Changing a minibinder against a Cytophagales 3-hydroxyacyl-ACP dehydratase

The target, 3-hydroxyacyl-ACP dehydratase: MLQHNFYRIVTKDLTPTSARAVITLDASHRIFDGHFPGQPVVPGVCMMQIVREFVEQGVGAPLQITTADNMKFLSILNPTEHGEVVVTVSYTLTDGLYIVDGSLSAGAVIFFKFKGTLSPAA

The starting 71-residue binder: DYKKFAQEAIEVWKIWSKDKKAGEKAFEKFYRKVEKEDSFLATLAKNFYLGLKAGYFEKDGEEKLHKFFFQ

In silico complex, binder last:
């Protein structure tokens, strides 16, 4: 779980079908030592994990990815250049699956977008 | 070391892309090592595994993995 290690929540607003959060990233996190020296870059897999963690909080249960229809890595996220990042997710239950959209952004810059379906973890 | 972790994961994907059964075994060995050494990277490895199972890396896998781990 990346919360309280890689990022901290500033604000969080959950509904039954959506969540919006403002987070801060730990720019001194050890993961950045090798990615990349002098220019930290948040890995795409970390952004996907962040989206997953907010969907699970909104649903109130652990989930597993059933499909990953699209992952878009639109802009490099340097944690030293962005003090706050906005996480927006939606999760709509249809036939036992959650249809999920997620994004990370700051102002007009979009870093990551995810579309897929998640199901309850066994 | 994140770079080493990502490089090892890509080697698992190469095995997986040739033979899914061999790839499952390669992932299990990789995951057991990562889990012992680094719980943060083990959390990330679970997302990699789910991407493998969902078939996300079957098309354009090298490009997708590069973005997934290094962008």
């Amino acid at each position: 779980m990346l919360q309280h290690n890689f990022y901290r929540i500033v604000t969080k607003d959950l509904t039954p079908t959506s969540a919006r959060a403002v987070i801060t990233l730990d720019a001194s996190h050890r993961i950045f030592d090798g990615h990349f020296p002098g220019q930290p870059v948040v890995p795409g897999v970390c952004m996907m994990q962040i989206v997953r963690e907010f969907v699970e909080q909104g649903v109130g249960a652990p989930l597993q990815i059933t499909t990953a229809d699209n992952m878009k890595f639109l802009s490099i996220l340097n944690p030293t250049e962005h003090g706050e990042v906005v996480v927006t997710v939606s999760y709509t239950l249809t036939d036992g699956l959650y249809i999920v959209d997620g994004s990370l952004s700051a102002g007009a810059v979009i870093f990551f977008k995810f579309k897929g379906t998640l199901s309850p973890a066994a | 070391d994140y770079k080493k972790f990502a490089q090892e994961a890509i080697e698992v994907w190469k095995i997986w892309s040739k033979d899914k059964k061999a790839g499952e075994k390669a992932f299990e060995k990789f995951y057991r090592k990562v889990e012992k050494e680094d719980s943060f990277l083990a959390t990330l490895a679970k997302n990699f595994y789910l991407g493998l199972k969902a078939g996300y890396f079957e098309k354009d896998g090298e490009e997708k993995l590069h973005k997934f781990f290094f962008q």

The target's site centered on a largely hydrophobic helical stretch from Gly44 to Arg52. Around it lay the N-terminal loop, a patch running from His29 to Phe36, and strands carrying Ile65, Met71 and Phe73. The binder met it mainly with helices 3 and 4, plus Tyr2 from helix 1.

Nothing here was measured; all structures and binding outcomes were computed. Each step was compared with the parent, the best design up to that point.

Owing to K3E+D38R, the predicted complex weakened sharply. The binder's loop residue Asp38 had formed a salt bridge with target Arg30, and arginine put two positive charges together instead. Glu3, in helix 1, only grazed target Gly34, where lysine had made no lasting contact. Repulsion was a plausible cause, though the changes were not separated.

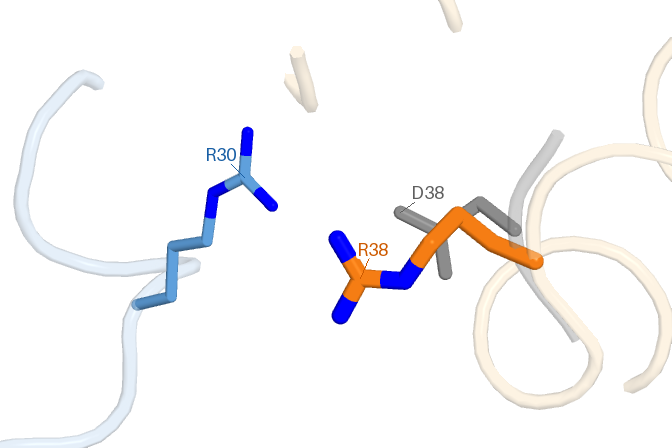
D38R beside target Arg30, with the old side chain gray, the new one orange and target residues blue. Each close-up shows one of several predicted models, with close polar atoms joined by dashes; the text follows the consensus of the predictions, so the two can differ.

Once F40V+L50V was in the sequence, predicted affinity was lower. In binder helix 3, Phe40 had rested against target Leu2, Asn5, Phe6, His29 and Ile31. Valine only skimmed that patch, probably being too short to fill it, while Val50 still met target Ile65 as leucine had.

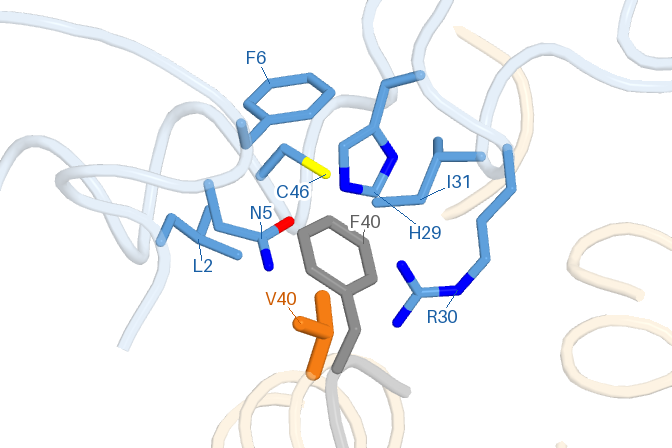
F40V among target Leu2, Asn5, Phe6, His29 and Ile31.

Under L50I+K67Q, computed affinity held about steady. Binder Ile50 kept the contact with target Ile65, and Gln67 in helix 4 lay against target Phe73 as lysine had. That contact apparently needed no positive charge. The parent stayed.

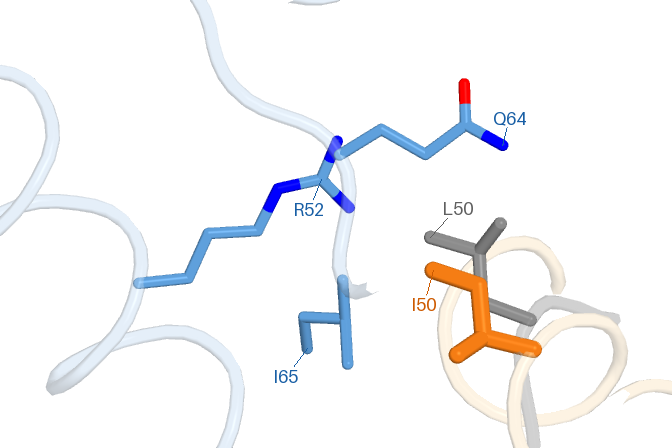
L50I with target Arg52, Gln64 and Ile65.

The K3R+L50A variant was predicted to bind much more tightly, and it became the parent. Binder Arg3 only brushed target Gly34, Ala50 still touched target Ile65, and binder Tyr2 picked up target Val45. A smaller side chain at 50 may have let the helix settle differently, but these modest differences did not explain so large a gain, and neither change could be credited alone.

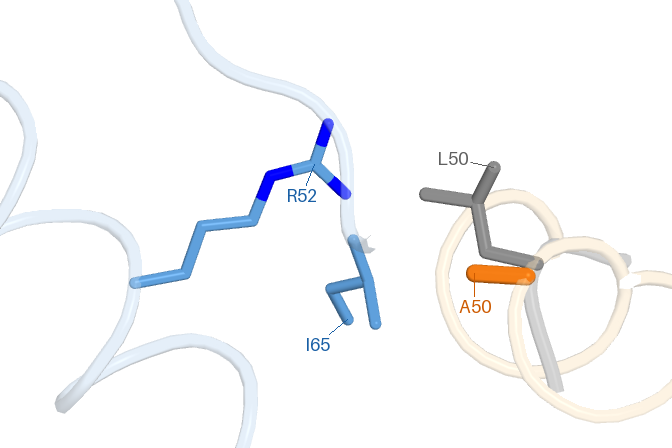
L50A near target Arg52 and Ile65.

The predicted result for Y56L+F70V was a loss. Leu56, in a binder loop, kept tyrosine's contacts with target Ala68 and Met71, and Val70 in helix 4 kept both the packing and the backbone hydrogen bond to target His35. Some contacts formed elsewhere, but binder Phe69 lost its own bond to His35 and Tyr2 left target Val45. Removing two aromatic rings may have shifted the fit.

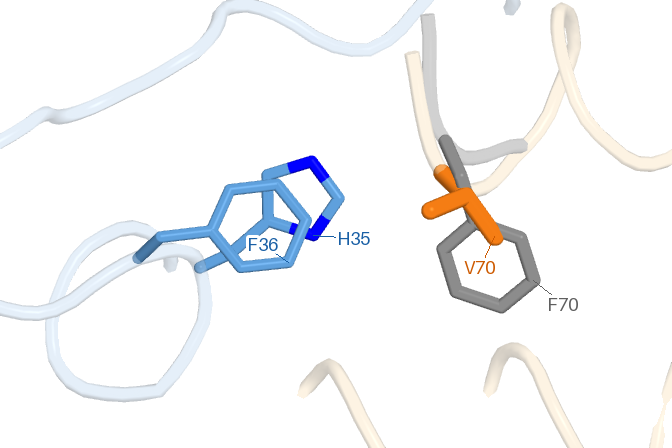
F70V beside target His35 and Phe36.

With the binder carrying T43D+Q71E, modelled affinity fell. Asp43 in helix 3 kept threonine's hydrogen bond to the target Met1 backbone and added one to Gln49 and a salt bridge with Arg52, but it also sat near the target's negative Glu53. At the binder's C-terminus, Glu71 lost glutamine's bond to the target Phe73 backbone and its packing against Ile76. The new polar contacts seemingly did not pay for these drawbacks.

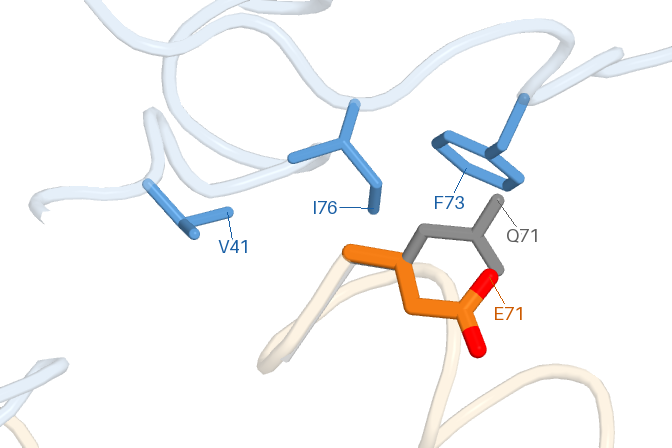
Q71E near target Val41, Phe73 and Ile76.

Owing to N47D+F68W, the modelled complex became much weaker. Binder position 47, in helix 3, traded a hydrogen bond with target Gln49 for a salt bridge with Arg52. In helix 4, Trp68 kept the backbone bonds to target Gly44 and Val45 but touched Met48 in place of Phe73. Burying a charge near hydrophobic residues could have been costly, as could fitting the larger ring.

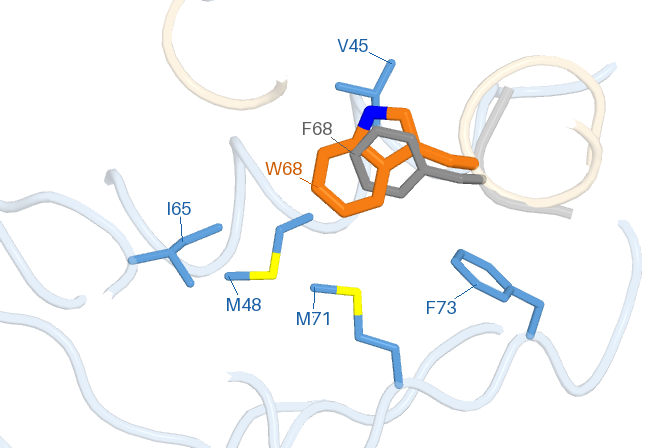
F68W among target Val45, Met48, Met71 and Phe73.

Once Y2V+Y56T was in place, expected affinity was far lower. Binder Tyr2 had spanned target Ile31, His35, Pro43 and Val45, whereas valine reached only Ile31. Thr56 kept target Ala68 but lost Met71. Both short, branched side chains appeared to leave bare some surface that the rings had covered.

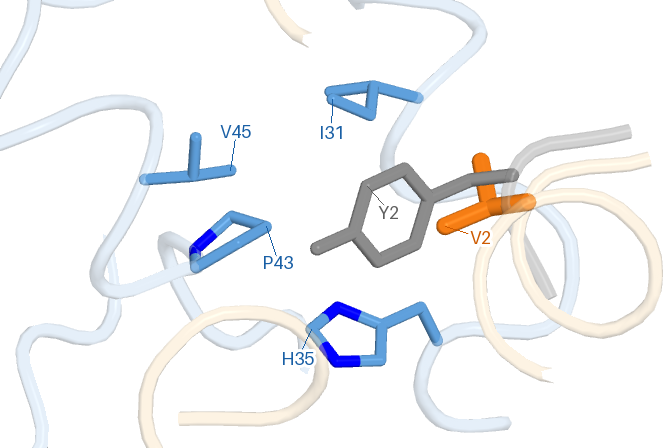
Y2V with target Ile31, His35, Pro43 and Val45.

Under D38Q+F40L, predicted affinity went down. Neutral Gln38 gave up the binder's salt bridge with target Arg30. Leu40 held target Leu2 and Asn5 but no longer reached Phe6, His29 or Ile31, so leucine seemed to cover this patch poorly despite being hydrophobic. Either loss could have mattered.

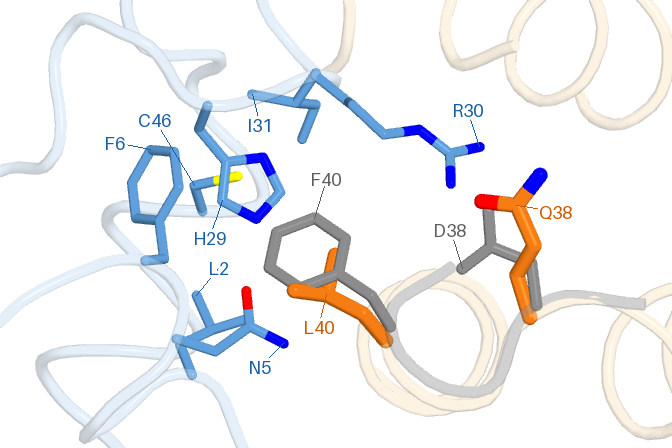
F40L+D38Q with target Leu2, Asn5, Phe6, His29, Arg30 and Ile31.

The D38S+L44A variant was computed to bind far less tightly than the parent. Binder Ser38 also lacked the bridge to target Arg30. In helix 3, Leu44 had nestled among target Leu2, Val45 and Cys46, and alanine retained only Val45. Binder Tyr2 and Phe69 lost their hold on Val45 too, suggesting that a gap in the middle loosened the packing around it.

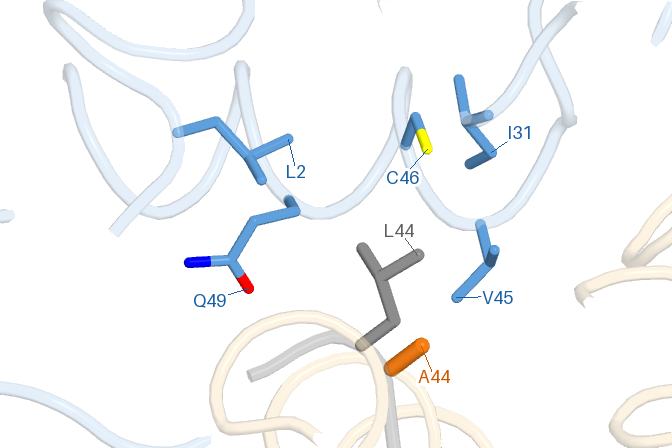
L44A among target Leu2, Val45 and Cys46.

The prediction for Y56F+K67L was a loss. Binder Phe56 still lay on target Ala68 and Met71, and Leu67 on target Phe73, while target Val45 gained binder Asn47 and lost Tyr2. The contacts gave no clear explanation. The Tyr56 hydroxyl may have mattered, but the hydrogen bond this residue made to the Met71 backbone in the starting design was not evident in this parent.

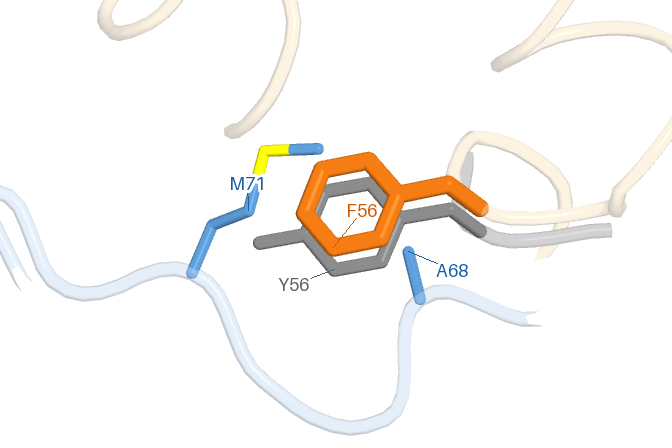
Y56F beside target Ala68 and Met71.

With N47L+G51L in the binder, modelled affinity rose, and this became the parent. Leu47 exchanged asparagine's hydrogen bond with target Gln49 for packing against Val45, Met48 and Gln49. One helical turn along, Leu51 reached target Ile65 and Met71, where glycine had made no stable contact. Together they probably buried more of the target's hydrophobic surface, and leucine also generally suits a helix better than glycine does.

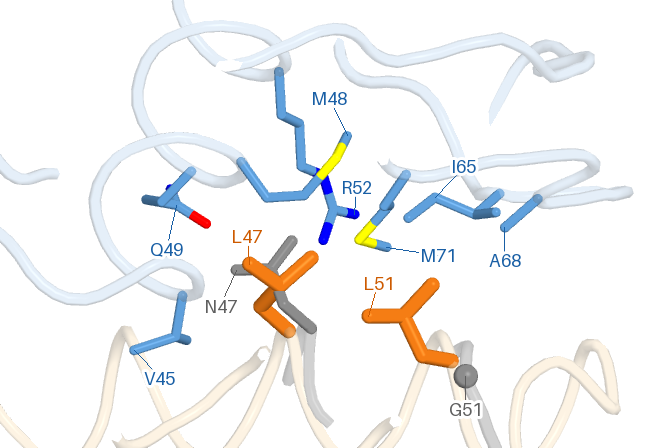
N47L+G51L against target Val45, Met48, Gln49, Ile65 and Met71.

With A50M+F68Y, the predicted complex stayed about as strong as before. Binder Met50 reached beyond target Ile65 to Arg52 and Gln64. Tyr68 kept the backbone bonds and added target Phe73, while binder Leu47 slipped off target Val45. The extra contacts brought no net benefit, and the parent was kept.

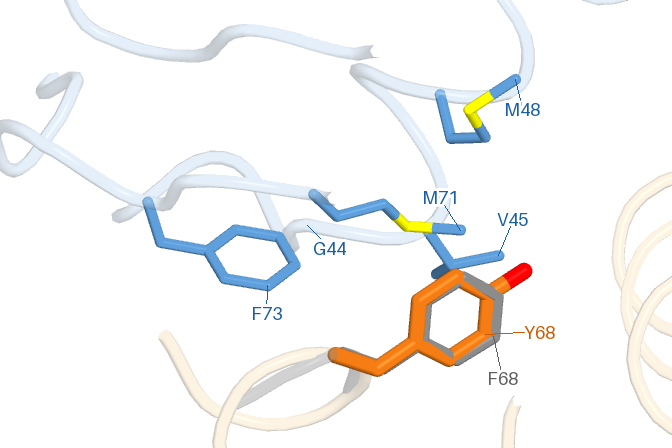
F68Y with target Gly44, Val45, Met48, Met71 and Phe73.

Once R3N+A50L was introduced, computed affinity was essentially unchanged. Binder Asn3 made a hydrogen bond to the backbone of target Gly34, which arginine had only grazed, and Leu50 touched target Arg52, Gln64 and Ile65. This removed both changes behind the earlier large gain, so neither Arg3 nor Ala50 looked indispensable in this newer background, though the new contacts may have compensated. The parent stayed.

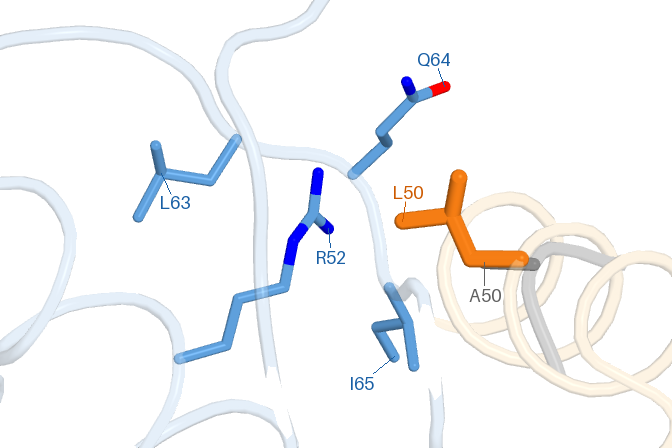
A50L beside target Arg52, Gln64 and Ile65.

Under F40M+K67R, expected affinity held roughly steady, leaving the parent in place. Binder Met40 covered target Leu2, Phe6 and His29, giving up Ile31 but adding Asn5, and Arg67 stayed on target Phe73. Methionine's long, flexible chain apparently spanned the patch as valine and leucine had not.

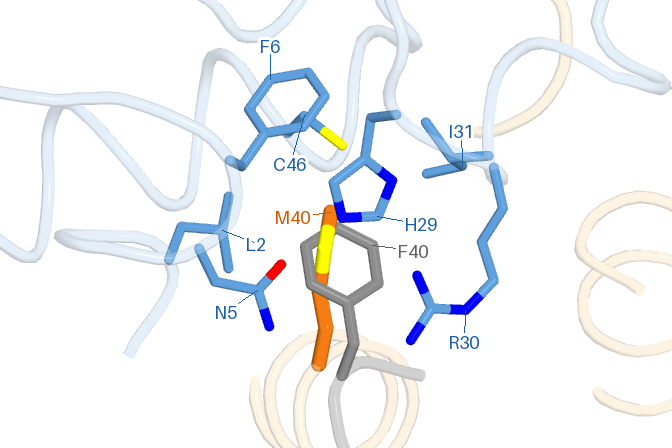
F40M among target Leu2, Asn5, Phe6, His29 and Ile31.

The Y2F+K67L variant was predicted to bind about as tightly as the parent, and was not carried forward. Binder Phe2 kept all of tyrosine's contacts with target Ile31, His35, Pro43 and Val45, suggesting that the ring did the work. Leu67 again lay on target Phe73. Its tolerance here pointed toward Y56F as the cause of the earlier Y56F+K67L loss, although the parents differed.

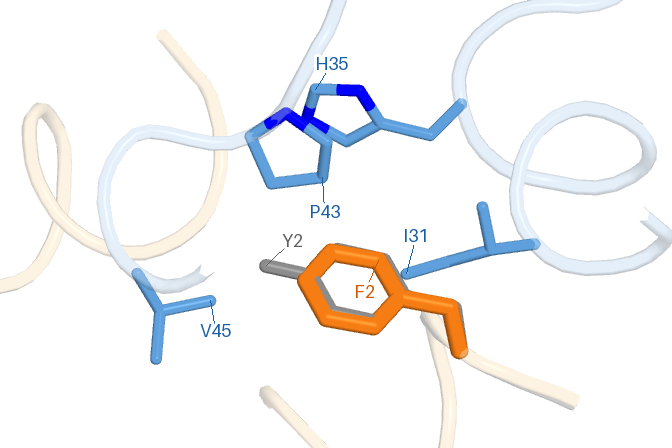
Y2F against target Ile31, His35, Pro43 and Val45.

The computed verdict on F68M+F70L was no real change. Binder Met68 preserved the backbone bonds to target Gly44 and Val45 and packed against Val45, Met71 and Phe73. Binder Leu70 and Phe69 lost their backbone bonds to target His35, but binder Gln71 formed one. The end of helix 4 seemed able to rearrange and manage without these two rings. The parent stayed.

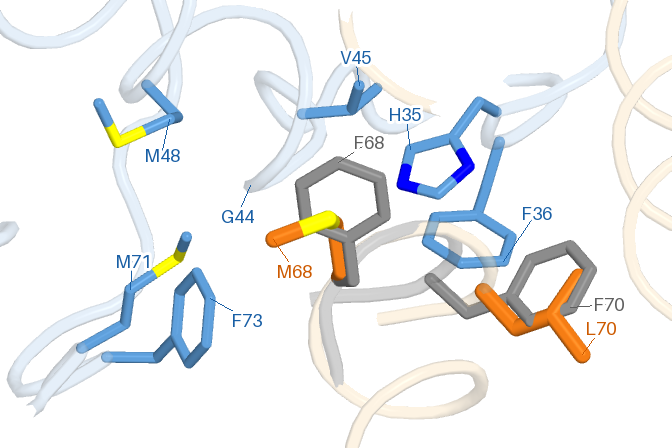
F68M+F70L with target His35, Phe36, Gly44, Val45, Met71 and Phe73.

The best design overall carried K3R+N47L+L50A+G51L. It was predicted to bind far better than the start, with a confidently modelled interface.

Its sequence: DYRKFAQEAIEVWKIWSKDKKAGEKAFEKFYRKVEKEDSFLATLAKLFYALLKAGYFEKDGEEKLHKFFFQ

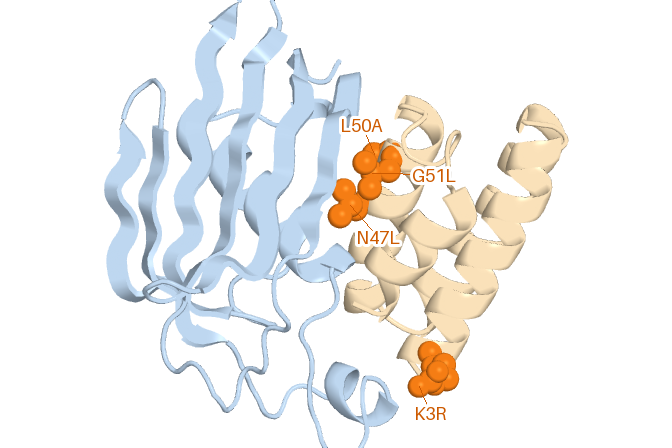
The whole final complex, with the target pale blue, the binder pale orange and side chains that differ from the start as orange spheres.

Because the changes came in pairs, preferences at single positions remained inferences. Overall, the predictions favored a broad hydrophobic face on binder helix 3: leucines at 44, 47 and 51 across target Leu2, Val45, Cys46, Met48, Ile65 and Met71, and phenylalanine or methionine at 40 against Leu2, Phe6 and His29. Around that face, they favored an aromatic ring at binder position 2 over target Ile31, His35 and Pro43, Asp38 opposite target Arg30, and Tyr56 on target Ala68 and Met71.

Binder position 68 kept its backbone bonds to target Gly44 and Val45 with every side chain tried, and phenylalanine, tyrosine and methionine all appeared acceptable there. Positions 3, 50 and 67 looked fairly permissive. The predictions disfavored variants that shortened the side chains at 2, 40, 44 or 56, removed or reversed the charge at 38, put tryptophan at 68, or brought acids to 43, 47 or 71, even when a new salt bridge with target Arg52 formed.